# Mutating a nanobody against a Vulcanisaeta MIP18 family-like protein

The target was the MIP18 family-like domain-containing protein from unclassified Vulcanisaeta: MIHENAKGDTNDEINFITNISNNDIIKKLIAIFRAINDPEIPINIYDLGLIYEVSLINNELRIKMTLTAVGCPYWNQIFDEMKKNIINALGNILNINNINIELIIDPPWTPIRMTKYGREMYKTLYGFDPAEQWLKERNEFEEEQEEI

The starting binder was this nanobody, numbered sequentially rather than by an antibody scheme: QVQLVESGGGLVQAGGSLRLSCAASGRTSDLLYLGWFRQAPGKEREIVGAIVTVVGKTYYADSVRGRVTISRDYAQNTVYLQMNSLKPEDTAVYYCAASDDDPAGGFSRPEDADYWGQGTQVTVSS

Structure prediction before any mutation:
């Protein structure tokens, strides 16, 4: 039986691909991402599933991520804030001399990427689960392809 | 592995101010969240506010926004709750709380806390 109430939630799964194996570092990264909200949806960028991959290679931290809307004017601010926070929190621990943030358009973001908590926050704000809505629209599109 | 000890509670008149302290000891370098909850008589324990330790960002419950400030002394591993313009409805036991995990939702529910202090009573008289 799991008796730790904070550990009983879904926070054991990492919502991005990573070569970093130190759990304490991963937890710090997630906390940094959770401190940054999307400028259009008031939900943090981790729970929106905007972070695809975080890799440490040759003292360079490489982040592959996306945006919920193409052409968002605030993406430079988001990247600058993220780099600043990572350097302040992890720069010496990981001996980071550079942070590279790559914007990924393919594969495109979908609401399926959101964490359970992100979907709950969205539902509280907007009245529906965006992942369920997205799946429903995909199913309706597939049925329109003329097969019983 | 982390111990939290609150101090600074007491009786204060409405409109007054009070500063609570929470000293953290033990394996504190792994803490990700550190903050304050409160429990008024007959009510559930609720967040007052917290700090994200790795970035120093603070956040507050709507019921106290603008009247409280959380600050941290990194050298002494102490977090403070400065409360101003106190109201009788602020009467509660105030708890220091912390997490060394990344809880779903970021640290806002009592279930998100891994460590708790014993609490300090704040009573606001009219």

Every structure and outcome described here came from a model's prediction, not from an experiment.

## CDR3 away from the contact surface

Trial 1 made the binder mutation Phe107→Leu, and predicted binding was better than that of the starting design. Neither side chain kept a steady contact with the target. Elsewhere, binder Val54 gained contact with target Ala31, and binder Ala104 with target Tyr117. The smaller leucine may have helped indirectly, by letting CDR3 settle differently. This variant became the running best.

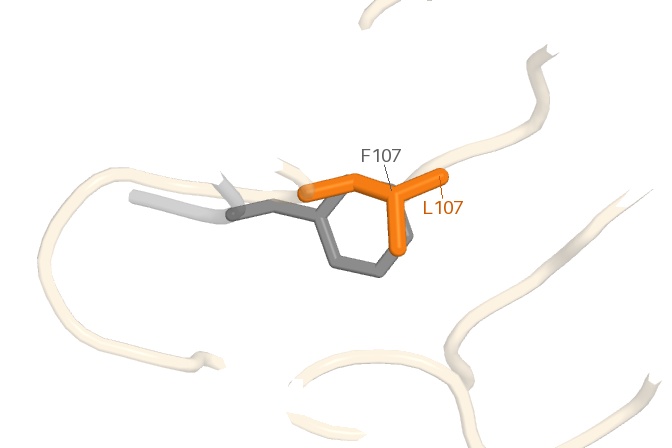
Phe107→Leu, with the old side chain gray and the new one orange; target residues, blue in close-ups, were too distant to be drawn here. The close-ups each come from a single predicted structure, whose polar contacts are dashed; the discussion ignores those that don't recur across predictions.

## Around target Ala31, Ala35 and Tyr117

In trial 2, the Tyr33→Pro + Gly105→Leu variant was predicted to lose a great deal of affinity. Binder Tyr33 had grazed target Ala31, and binder Gly105 target Tyr117, but the variant could not be placed reliably. Introducing proline and removing glycine both restrict the backbone, so either might have distorted a loop.

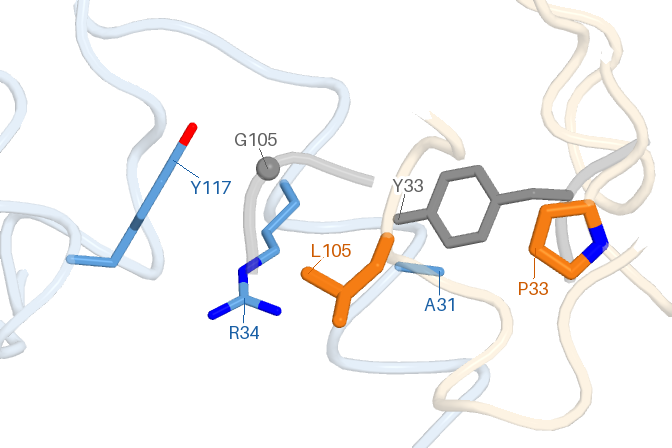
Tyr33→Pro + Gly105→Leu, overlaid on the earlier pose, with target Ala31, Arg34 and Tyr117.

The Val54→Tyr variant of trial 3, set against the running best, was modelled as a far weaker binder. Valine had nestled among target Lys28, Ala31, Ile32 and Ala89, whereas tyrosine yielded no dependable binding arrangement. This largely nonpolar patch of helix probably had room for a short branched side chain, but not for an aromatic ring.

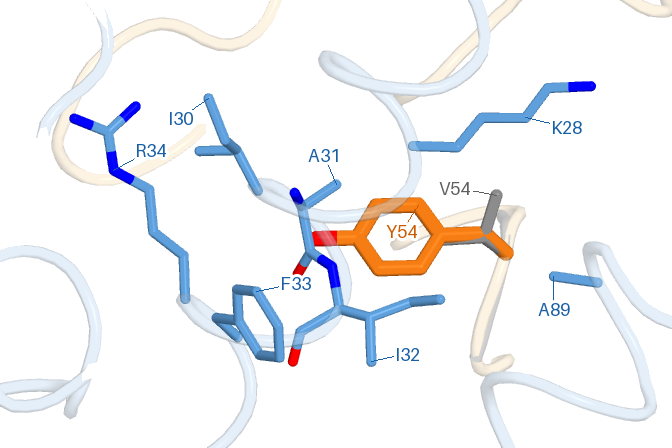
Val54→Tyr, overlaid on the earlier pose, with target Lys28, Ala31, Ile32 and Ala89.

Were trial 4's Val52→Ile + Ala104→Met adopted, the target would be expected to be held more weakly. Binder Val52 had only brushed target Ala31, while isoleucine rested against both Ala31 and Ala35. Methionine kept alanine's contact with target Tyr117 and added Lys116. The binder shifted, gaining hydrogen bonds to target Arg34 and Tyr117, but its Val54 left target Ile32 and Ala89, and its Asp102 lost a backbone hydrogen bond to target Arg34. Extra bulk at either position may have levered it out of a better fit.

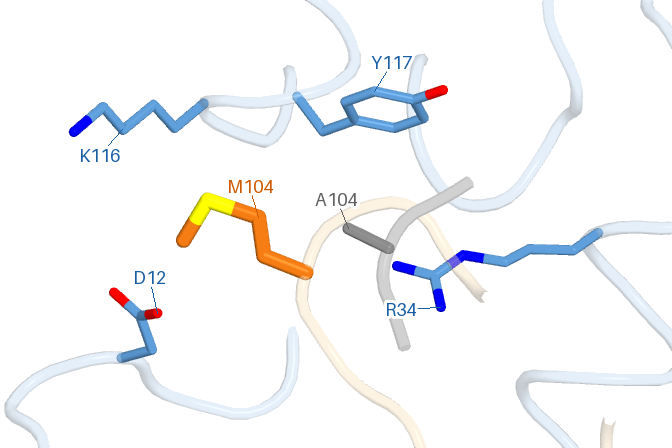
Ala104→Met, with target Arg34, Lys116 and Tyr117.

With Lys57→Arg + Gly105→Arg applied in trial 5, predicted binding was greatly reduced. Binder Lys57 had lain against target Ala35 and hydrogen-bonded to its backbone; arginine merely skimmed Arg34 and Ala35. Binder Arg105 contacted target Tyr117 more fully than glycine had and formed a salt bridge with Glu120, while binder Asp102 lost its packing against target Lys27. The new charge pair apparently could not repay the losses, though neither mutation was tested alone.

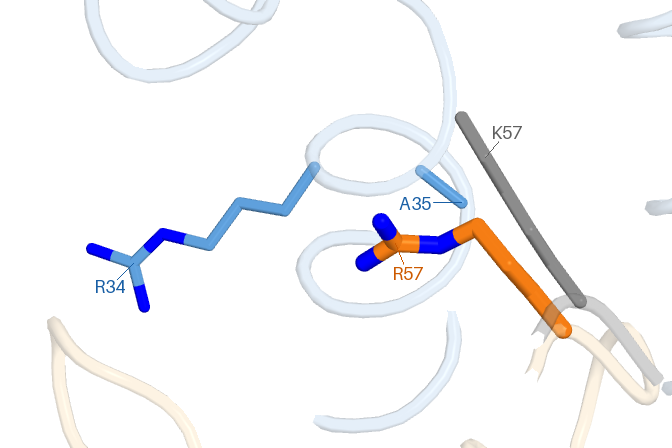
Lys57→Arg, with target Arg34 and Ala35.

## CDR3 beside target Lys27 and Arg34

After Asp100→Glu + Asp102→Thr in trial 6, computed binding was better than that of the running best, which still carried only Phe107→Leu. Binder position 100 stayed in marginal contact with target Lys27. Binder Thr102 retained aspartate's packing against target Lys27 and Ile30 and its backbone hydrogen bond to Arg34, but gave up the salt bridge with Arg34. An uncharged side chain is easier to withdraw from water, which may have suited this spot, although the effects of the two mutations were not separated. Both were carried forward.

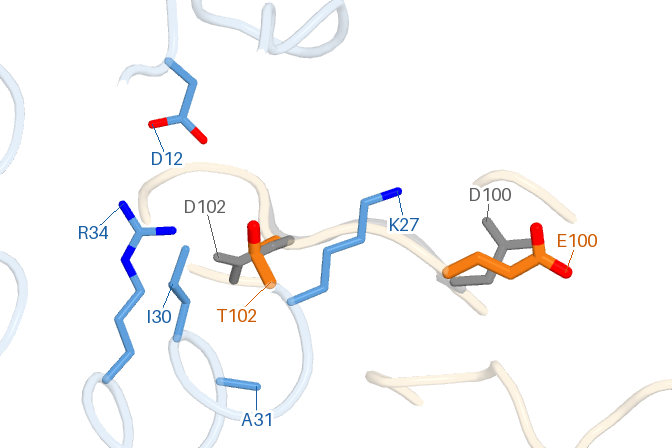
Asp100→Glu + Asp102→Thr, with target Lys27, Ile30, Ala31 and Arg34.

## The three loops along the target's helices

In trial 7, the Tyr33→Leu variant was predicted to lose affinity. Tyrosine's light touch on target Ala31 disappeared, and leucine found no lasting partner, although binder Thr102 gained contact with that alanine. These small changes did not explain the loss well; the ring may have supported the neighbouring loops.

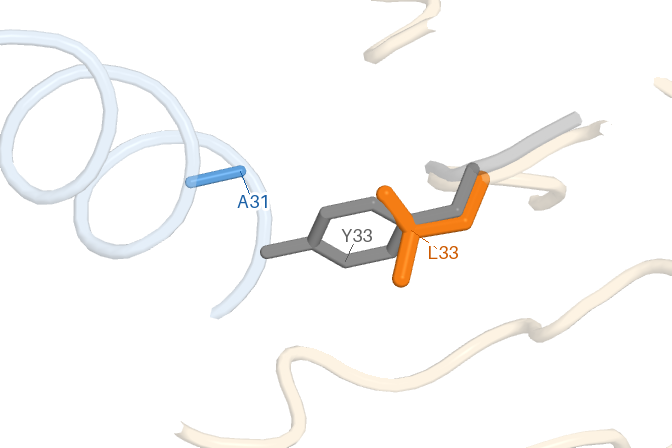
Tyr33→Leu, with target Ala31.

Trial 8's Val55→Asn + Ala104→Leu variant was a far weaker predicted binder than the running best. Binder Val55 had sat against target Ile32, Ala35 and Asn85, and binder Ala104 against target Tyr117. The variant's placement was too uncertain to assign contacts. A polar amide on a mostly nonpolar patch, or crowding by leucine, could have been responsible.

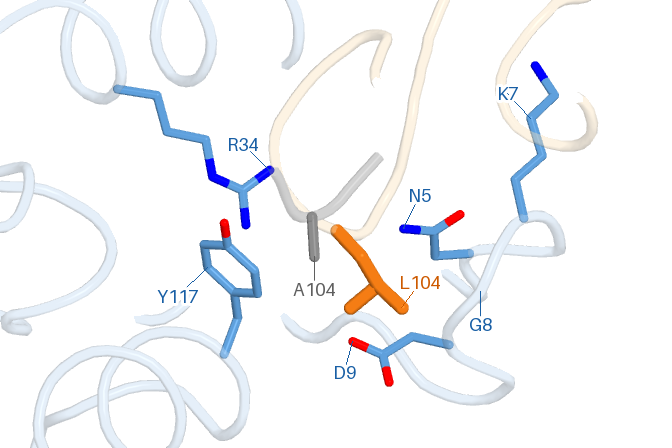
Ala104→Leu, overlaid on the earlier pose, with target Lys7, Gly8, Arg34 and Tyr117.

Were Ser99→Asp adopted from trial 9, the target would, by prediction, be held much more weakly. Serine had made no stable contact, whereas aspartate formed a salt bridge with target Lys7, and binder Asp112 gained a backbone hydrogen bond to the same lysine. These gains did not account for the outcome. Another negative charge beside binder Glu100 and Asp101 may have strained the loop.

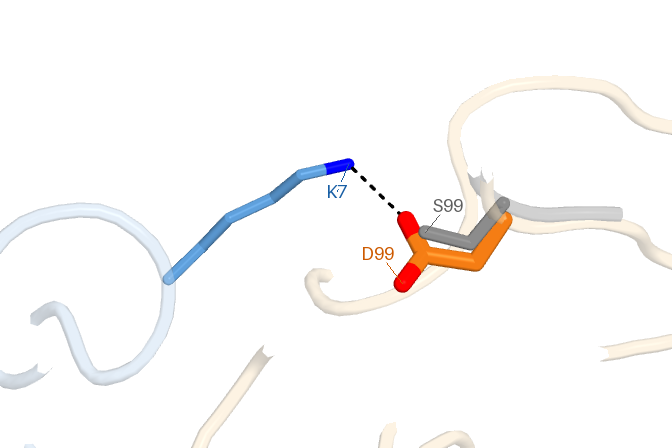
Ser99→Asp, with target Lys7.

With Leu32→Trp applied in trial 10, modelled binding was sharply reduced. Leucine had leaned on target Lys27 and Lys28, and with tryptophan no reliable complex emerged. Lysines offer a nonpolar surface along their hydrocarbon stems, and the broad indole probably fitted that surface poorly.

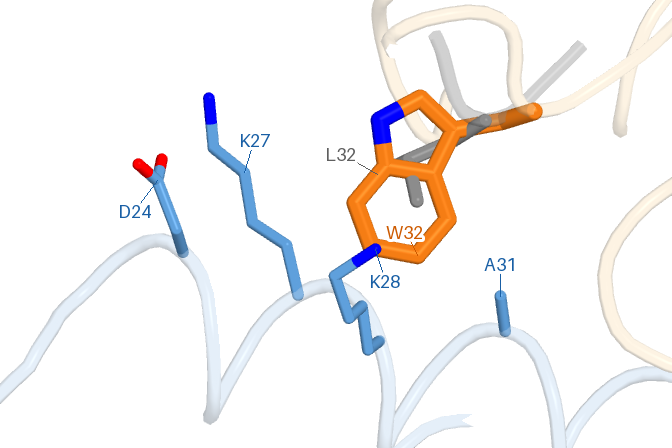
Leu32→Trp, with target Asp24, Lys27, Lys28 and Ala31.

## The surface from target Lys27 to Arg34

After Ser99→Thr + Thr102→Val in trial 11, predicted binding surpassed that of the running best from trial 6. Binder position 99 still had no steady partner. Binder Val102 kept the packing against target Lys27 and Ile30 and the backbone hydrogen bond to Arg34, and also reached target Ala31, which binder Val54 released. Valine resembles threonine with a methyl in place of the hydroxyl, so it plausibly matched this nonpolar surface better, although Thr99 may also have contributed. Both mutations joined the running best.

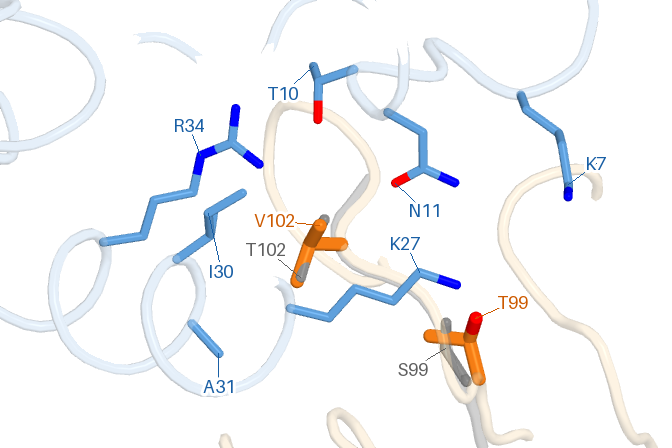
Ser99→Thr + Thr102→Val, with target Lys7, Lys27, Ile30, Ala31 and Arg34.

In trial 12, the Leu32→Ser + Pro103→Glu variant was computed to suffer a large loss of affinity. Binder Leu32 had covered target Lys27 and Lys28, and the backbone of binder Pro103 had hydrogen-bonded to target Arg34. The variant had no trustworthy placement. Serine may have been too small and polar for the lysine stems, or losing proline may have loosened CDR3.

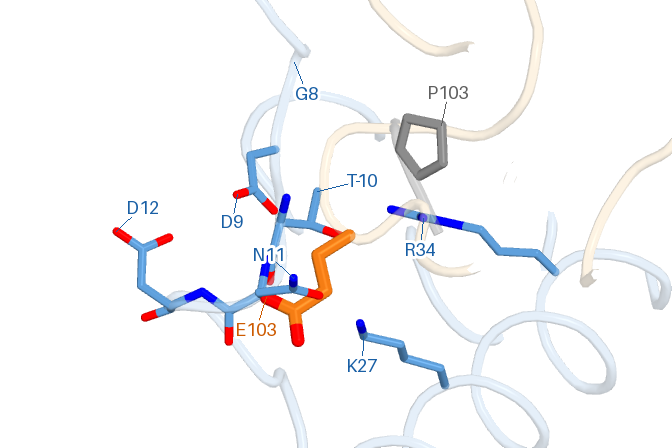
Pro103→Glu, overlaid on the earlier pose, with target Asp9, Asp12, Lys27 and Arg34.

## Near target Tyr117, Ile32 and Ile30

Set against the running best, trial 13's Ala104→Tyr + Arg109→Tyr variant was a weaker binder in the prediction. Binder Tyr104 met target Tyr117, as alanine had. Binder position 109 traded faint contacts with target Lys7 and Gly8 for packing against His3, and binder Val54 regained target Ala31. The contacts offered no clear reason for the decline.

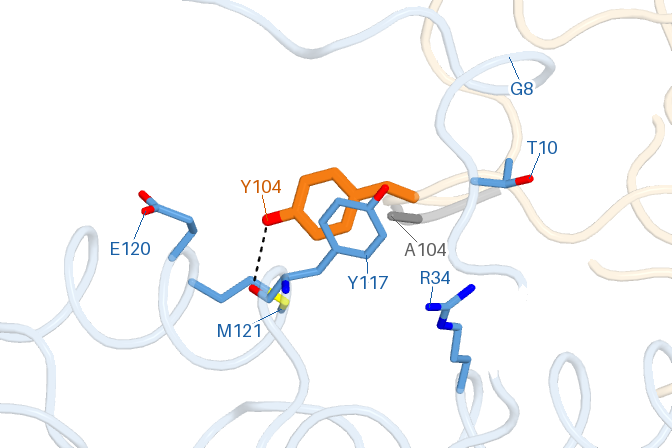
Ala104→Tyr, with target Arg34, Tyr117, Glu120 and Met121.

Adopting Val55→Trp, in trial 14, was predicted to leave the target held far more weakly. Tryptophan kept valine's contacts with target Ile32 and Asn85 and added Ala35, Ile36 and Glu81, while binder Val52 and Val54 both gained target Ala31. Wider contact evidently did not mean a better fit, perhaps because the large ring could be accommodated only with strain.

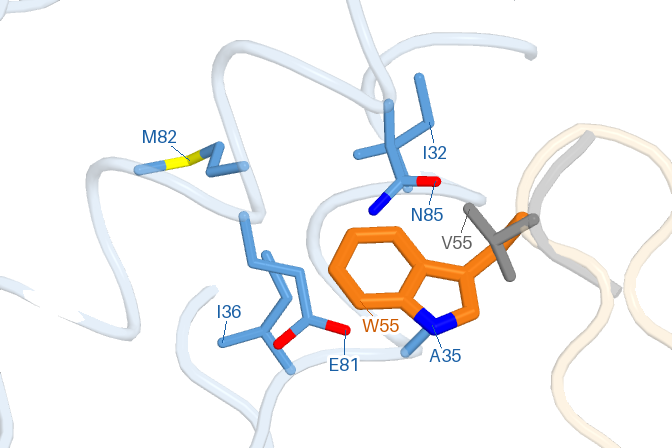
Val55→Trp, with target Ile32, Ala35, Ile36, Glu81 and Asn85.

With Val102→Asp + Ala104→Tyr applied in trial 15, expected binding was greatly reduced. Aspartate kept the backbone hydrogen bond to target Arg34 and restored the salt bridge, but lost valine's packing against Lys27, Ile30 and Ala31. Binder Pro103 also lost its hydrogen bond to target Arg34. Binder position 104 stayed against target Tyr117, and binder Val54 and Val55 gained target Ala31 and Ala35, respectively. Together with trials 6 and 11, this suggested that packing mattered more than charge pairing at position 102, although Tyr104 may have shared the blame.

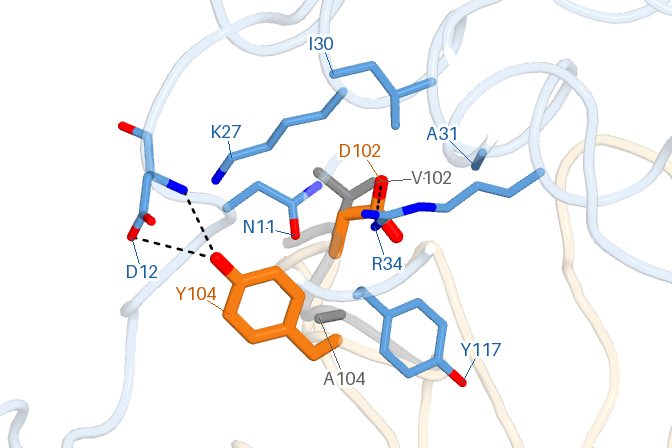
Val102→Asp + Ala104→Tyr, with target Lys27, Ile30, Ala31, Arg34 and Tyr117.

## The whole interface

The best design overall came from trial 11 and carried Ser99→Thr + Asp100→Glu + Asp102→Val + Phe107→Leu, all in CDR3. It was predicted to bind far better than the start, with a confidently modelled interface.

Its sequence was: QVQLVESGGGLVQAGGSLRLSCAASGRTSDLLYLGWFRQAPGKEREIVGAIVTVVGKTYYADSVRGRVTISRDYAQNTVYLQMNSLKPEDTAVYYCAATEDVPAGGLSRPEDADYWGQGTQVTVSS

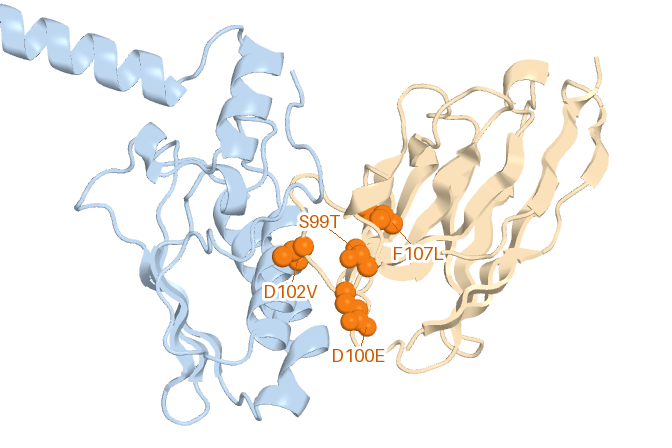
The final complex, with the target pale blue, the binder pale orange and the side chains that differ from the start as orange spheres.

The predictions favored compact nonpolar side chains against the target's helices: binder Leu32 on target Lys27 and Lys28, binder Val54 and Val55 around target Ile32, and binder Val102 on target Lys27, Ile30 and Ala31. They also favored keeping the hydrogen bonds from binder Lys57 to the backbone of target Ala35, and from the backbone of binder Val102 and Pro103 to target Arg34. Binder Asp101 formed a salt bridge with target Lys27 but was never varied. On the binder's periphery, Tyr33 and Leu107 were preferred despite little or no direct contact.

The predictions disfavored large aromatics at binder positions 32, 54 and 55, and aspartate at 99. Every variant that enlarged binder Ala104 or Gly105 also fared worse, though always with a second mutation present. On this target, they favored a snug fit over added bulk or new salt bridges.